Designing a minibinder against a TusC homolog

The target is the TusC homolog of the bacterium Aliivibrio fischeri. Its binding site combines an exposed β-strand with neighbouring helices that carry both charged and small nonpolar side chains.

Target sequence: MNRLGFVFQSAPHSTSKGREGLDAILAASAYSEDIQIFFIGDGVLQLLKNQEPEKILSRDYISGFKMLELYDLEEIFVCQNAMGNRGIKEEYLLIDVDSISNKDINEKLSQCDQIMVF

Starting binder, 93 residues: WKILVVFVDDMNPEKAKKELSENGHEFPEDVEIVILIKFKYIEGDRYSYEATVYENRGGDLIAQSGVKEIITEKEILEIVKSLKLALLSAPNN

The predicted pose of the binder on its target:
């Protein structure tokens, strides 16, 4: 089994890395159903509702993350500490996620065969 | 056989390790190859692209090869696809 881990740790508007990561996930979904997606640190900000106002990013970017649910990518995890430290509740997020501990994230990443970090 | 690709703002492997550590994680011990990739917008359709491949020898990252080019936005997508296809199809080598 070839398990792919995608980790987002960058804030949404500081770089284009969130878009690059989303593109990588969507392209990988054509070849693998064993994909796990993790949002840690500032990466949890990628999922907040009402992300603006970068014109190109707001049009494609927000729509792109919603596509994760359409592609049946259900293993989407966020770091509990990152959420708590930023005052973010799951109801603020664009999609359904599992909020898990750093220890659980580390365990899941250790089981991935390839990891991409954004 | 494990590959870690890190998209960075600064082609500095120690900074990349520090960022992940600050978020409560470390490079997994069994990662064999680490690739740092940086894209930086210049103007129009032009981007600066840097990539450096490191071998991970017990936590010491040893640079093996690197590239620095000016590319187009379309080439960014091809590079990202290329890395992913290589990770899915090639066992190692």
């Amino acid at each position: 089994m070839n398990r792919l881990g995608f980790v987002f740790q960058s804030a949404p508007h500081s770089t284009s890395k969130g878009r690059e990561g989303l593109d990588a996930i969507l392209a990988a979904s054509a070849y693998s159903e064993d994909i796990q997606i993790f949002f840690i640190g500032d990466g949890v900000l990628q999922l907040l509702k009402n992300q603006e106002p970068e014109k190109i990013l707001s049009r494609d970017y927000i729509s792109g993350f919603k596509m994760l649910e359409l592609y049946d990518l259900e293993e989407i995890f966020v770091c509990q500490n990152a959420m708590g430290n930023r005052g973010i509740k799951e109801e603020y997020l664009l999609i359904d996620v599992d909020s898990i501990s750093n220890k659980d994230i580390n365990e899941k990443l250790s089981q991935c065969d390839q990891i991409m970090v954004f | 056989w494990k590959i870690l690709v890190v998209f960075v703002d600064d082609m500095n492997p120690e900074k990349a390790k520090k960022e992940l550590s600050e978020n409560g994680h470390e490079f997994p011990e069994d990662v064999e190859i680490v690739i740092l990739i940086k894209f930086k917008y210049i103007e129009g359709d032009r981007y600066s692209y840097e990539a450096t491949v490191y071998e991970n020898r017990g936590g010491d990252l040893i640079a093996q090869s690197g590239v620095k080019e000016i590319i187009t936005e379309k080439e960014i997508l091809e590079i990202v696809k290329s890395l992913k296809l290589a990770l899915l199809s090639a066992p190692n080598n």

The binder's first strand pairs with the target's backbone at I115 and V117. Its first helix and the following loop meet target Q9, I40 and N106, while its second helix lies across target A24, A28 and Y31.

All structures and outcomes here are predicted by computation, and none has been checked by experiment. Each variant is built on and compared with the template, the best design so far, which is initially the starting binder.

1. V80N comes out behind in the prediction. In the binder's second helix, valine rests against target A24, whereas asparagine hydrogen-bonds to target E20. The new bond probably does not repay the cost of placing a polar amide between packed helices.

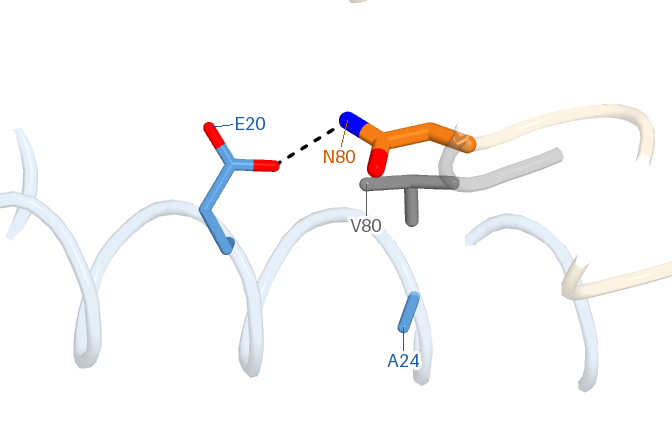
V80N beside target E20 and A24, with the old side chain gray, the new one orange and target residues blue. The close-ups each come from a single predicted structure, whose polar contacts are dashed; only those that persist from model to model count as bonds in the text.

2. I76R/V80L comes out ahead and becomes the template. Both substitutions lie in the second helix. Isoleucine only grazes target E20, but arginine forms a salt bridge with it, despite the like charge of target R19 nearby. Leucine shifts its position's packing from target A24 to E20 while staying nonpolar. Charge pairing plausibly helps, though the two effects cannot be separated.

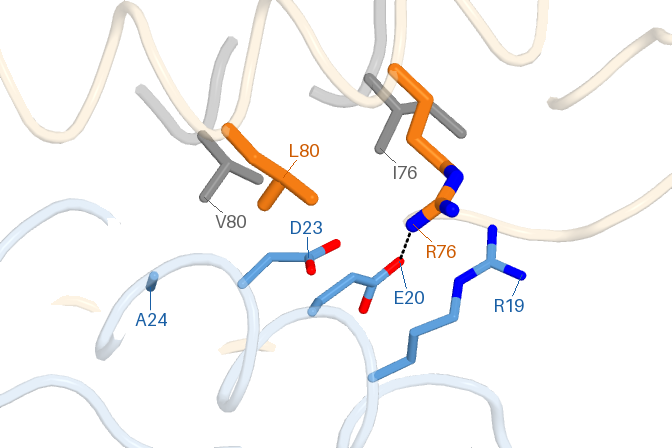
I76R/V80L with target R19, E20, D23 and A24.

3. L85K finishes about level with the template and is not kept. Leucine in the second helix lies against target Y31, while lysine finds no lasting partner. That hydrophobic contact appears dispensable.

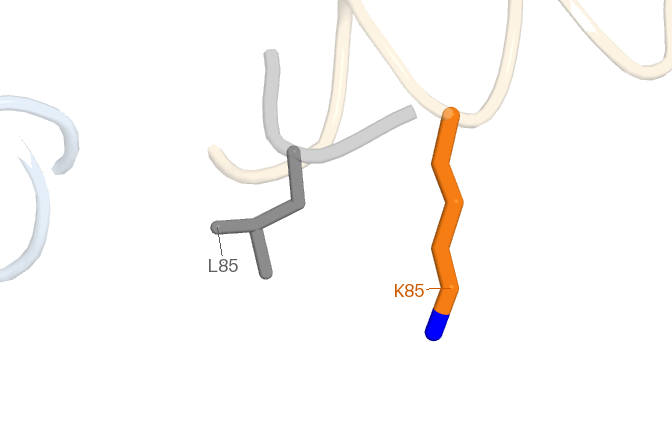
L85K, with the old binder superimposed on the new pose.

4. With K2N, the design falls behind. Lysine in the first strand hydrogen-bonds to the backbone of target S110 and C112 and leans on D113. Asparagine only brushes D113, and binder I3 loses its backbone bond to that target residue. The shorter side chain probably lacks the reach to secure this end of the strand.

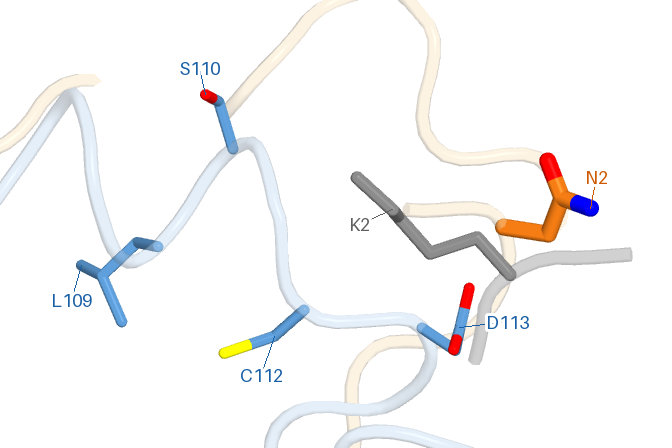
K2N near target L109, S110, C112 and D113.

5. H25S makes little difference to the prediction, so the template stands. This loop histidine contacts target I40, N102, I105 and N106. Serine preserves only its hydrogen bond to N106, suggesting that the ring's broader packing is not essential.

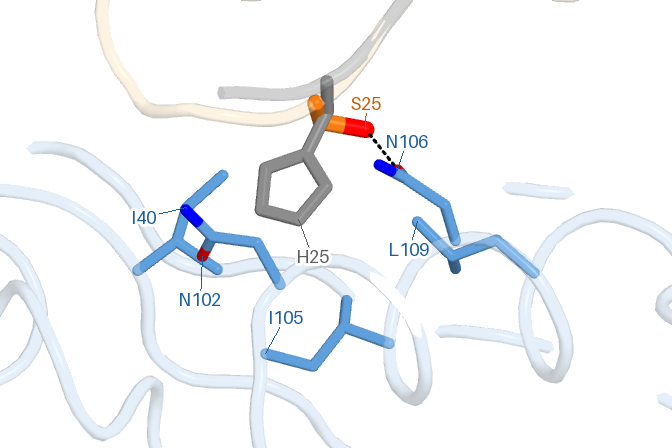
H25S among target I40, N102, I105, N106 and L109.

6. H25I also comes out about level, and histidine stays. Isoleucine gives up the hydrogen bond to target N106 and settles against target I40 and L109. Nonpolar contact seems to serve this mixed patch as well as polar contact does.

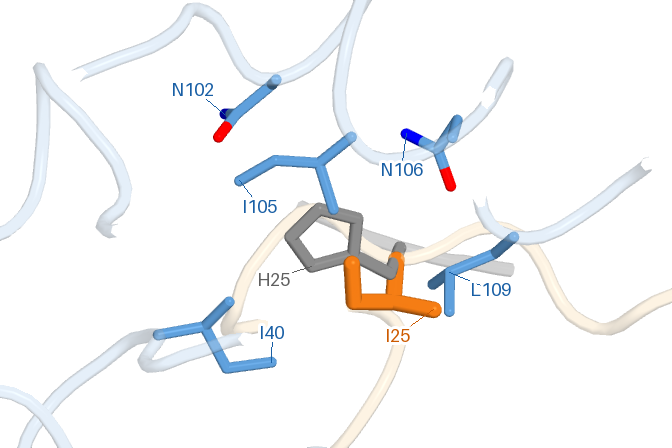
H25I with target I40, N102, I105, N106 and L109.

7. L20Q/N23W lands far behind in the prediction. In the template's first helix, L20 skims target Q9 and I40, while N23 hydrogen-bonds to target Q9 and sits against I40 and G41. The variant cannot be placed reliably on the target, so its contacts are unknown. Tryptophan may be too bulky, or glutamine may unsettle the helix's packing, but neither can be singled out.

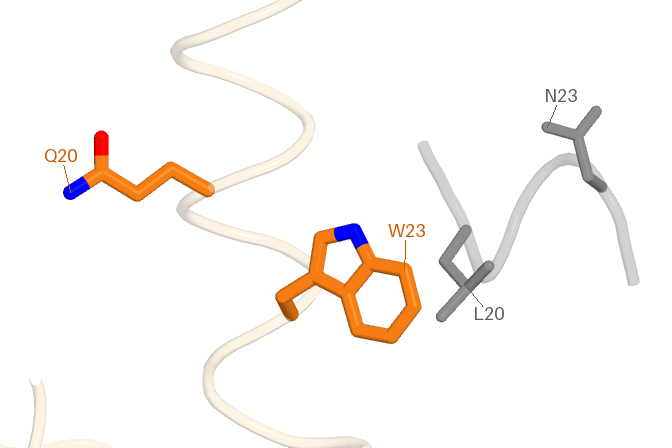
L20Q/N23W, with the old binder overlaid on the new pose.

8. F7V trails the template. Like phenylalanine, valine at this first-strand position touches target K17 and F118 and makes backbone bonds to K17 and V117. These unchanged partners do not explain the result, although a broad aromatic ring may cover them more fully than a small branched side chain.

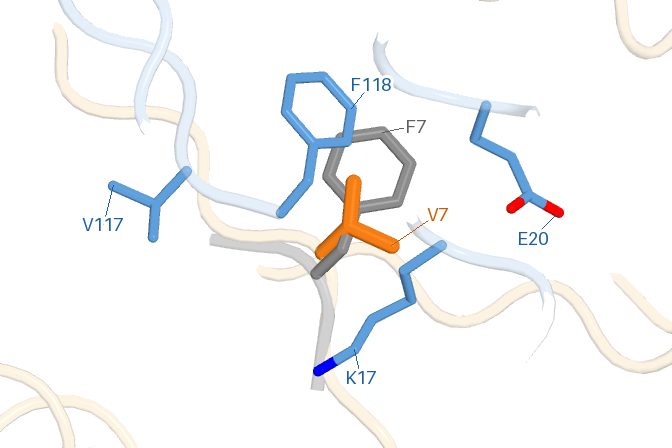
F7V beside target K17, E20, V117 and F118.

9. For H25Y, the prediction is roughly a tie, and the template is unchanged. Tyrosine lies against target L109 in place of histidine's wider contacts. With small polar, aliphatic and aromatic replacements all tolerated, this loop position looks permissive.

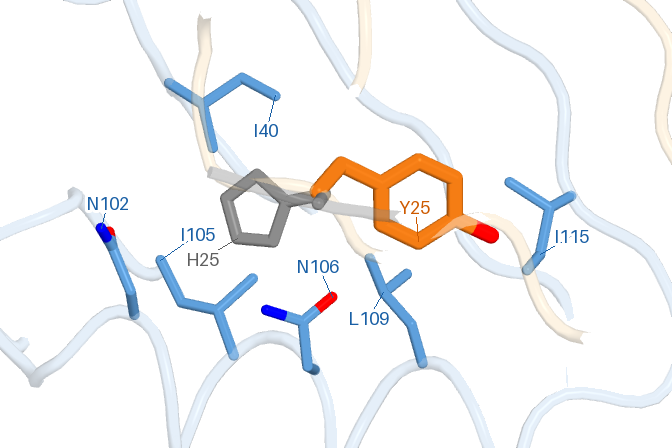
H25Y among target I40, N102, I105, N106, L109 and I115.

10. E26R probably comes out behind and is set aside. Glutamate and arginine in this binder loop both make only glancing contact with target N106. The charge is reversed, but the local contacts offer no explanation for a loss.

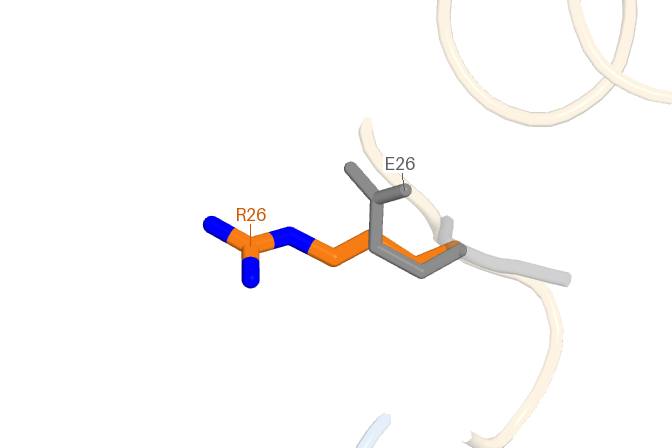
E26R in a loop of the binder.

11. W1M moves ahead in the prediction and joins I76R/V80L in the template. At the binder's N-terminus, either side chain scarcely reaches target D113, and no new contact appears elsewhere. The contacts leave this improvement unexplained.

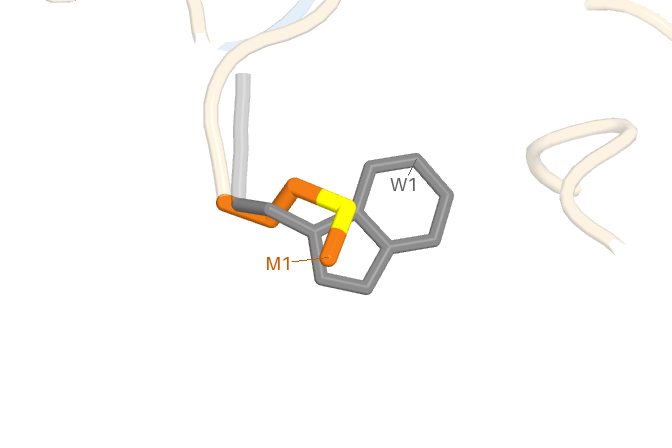
W1M at the binder's N-terminus.

12. L20N runs about even with the new template and is not carried forward. Leucine lightly touches target Q9, I40 and V117, whereas asparagine hydrogen-bonds to Q9. This peripheral first-helix position evidently accepts an amide, perhaps because the new bond merely replaces one with water.

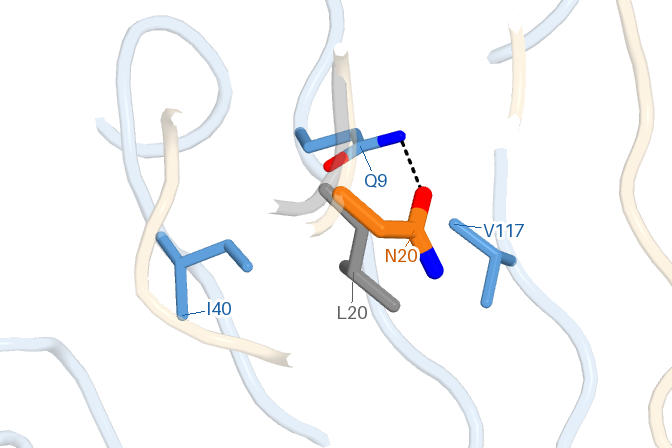
L20N near target Q9, I40 and V117.

13. F7L puts the design behind. Leucine retains the packing against target K17 and F118 and the backbone pairing with V117, and even adds contact with target E20. Since both aliphatic replacements lose ground, the size or flat shape of phenylalanine probably matters more than which residues it touches.

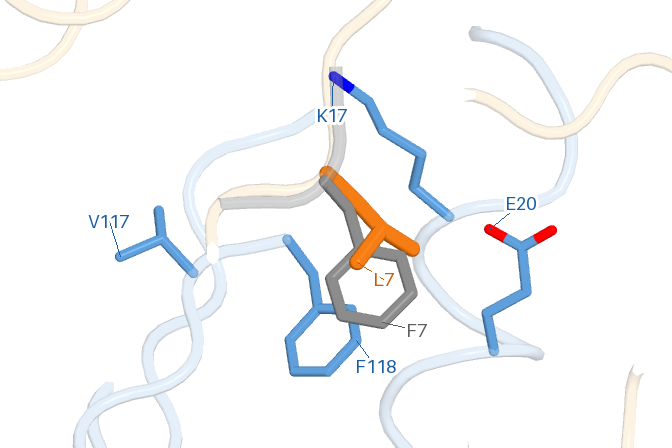
F7L beside target K17, E20, V117 and F118.

14. N23F/P28Y leaves the prediction about where it was, and neither substitution is kept. In the first helix, phenylalanine trades asparagine's hydrogen bond to target Q9 for packing across Q9, I40 and G41, and its backbone bonds to target N102. In the loop, tyrosine loses proline's faint contact with target I115. An aromatic ring can apparently fit at binder position 23, though the two effects could offset each other.

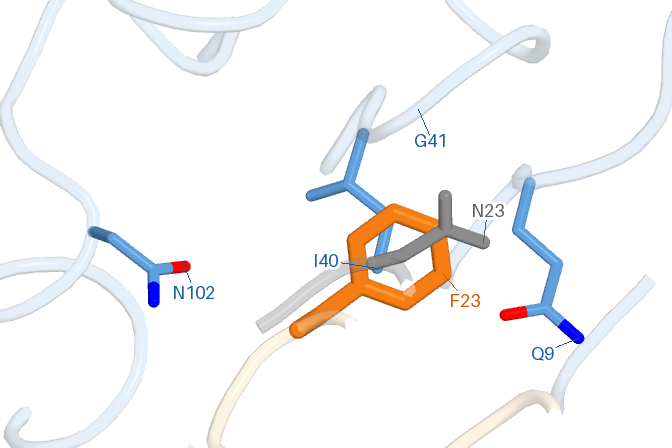
N23F with target Q9, I40, G41 and N102.

15. K84V comes out far ahead in the prediction and is retained. Lysine in the second helix lies against target Y31, whereas valine nestles against target A24 and A28. These alanines offer a shallow nonpolar surface that likely suits a compact hydrophobic side chain better than a long charged one. The first strand also adjusts, with binder I3 exchanging backbone bonds to target D113 and I115 for one to Q114.

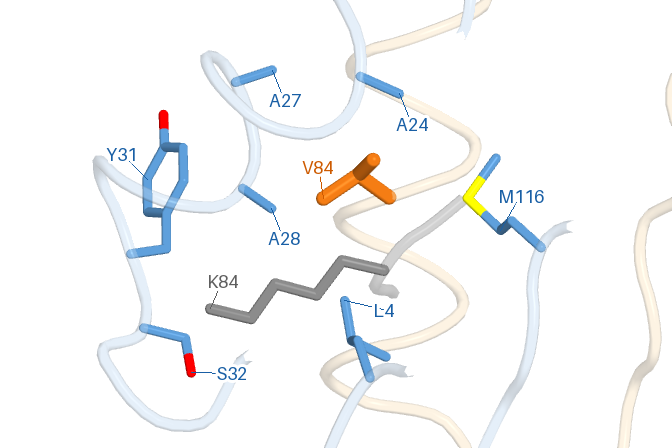
K84V with target L4, A24, A27, A28, Y31, S32 and M116.

The best design overall is W1M/I76R/V80L/K84V, which finishes far ahead of the starting binder and has a confidently modelled interface.

Final sequence: MKILVVFVDDMNPEKAKKELSENGHEFPEDVEIVILIKFKYIEGDRYSYEATVYENRGGDLIAQSGVKEIITEKERLEILKSLVLALLSAPNN

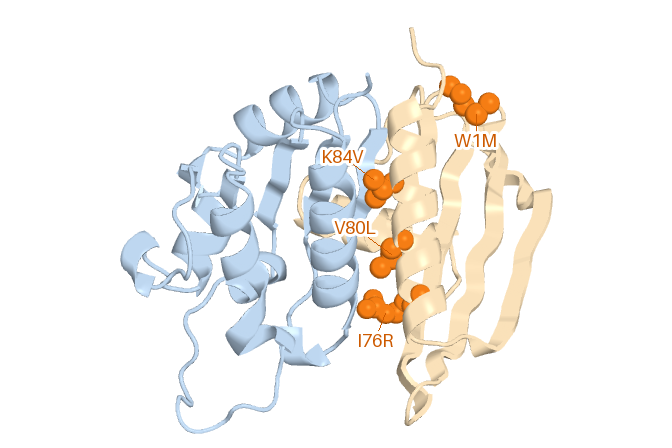
The final complex, with the target pale blue, the binder pale orange and side chains that differ from the start as orange spheres.

Against this target, the predictions favor a binder strand that pairs with target I115 and V117 through the backbone of binder positions 5 and 7. On that strand, they prefer a long lysine at position 2, reaching the target's backbone, and an aromatic phenylalanine at position 7, covering target K17 and F118.

Along the binder's second helix, the strongest preference is for a compact hydrophobic residue at position 84, over target A24 and A28. A nonpolar residue at position 80 is also favored, with leucine there doing well alongside an arginine at 76 that pairs with target E20 and D23. Methionine is preferred to tryptophan at binder position 1, for unclear reasons, while binder positions 25 and 85 tolerate the substitutions tried.

Within the binder, the predictions argue against shortening K2, replacing F7 with a smaller aliphatic residue, placing a polar amide at 80, leaving lysine at 84, combining L20Q with N23W and, less certainly, reversing the charge at 26.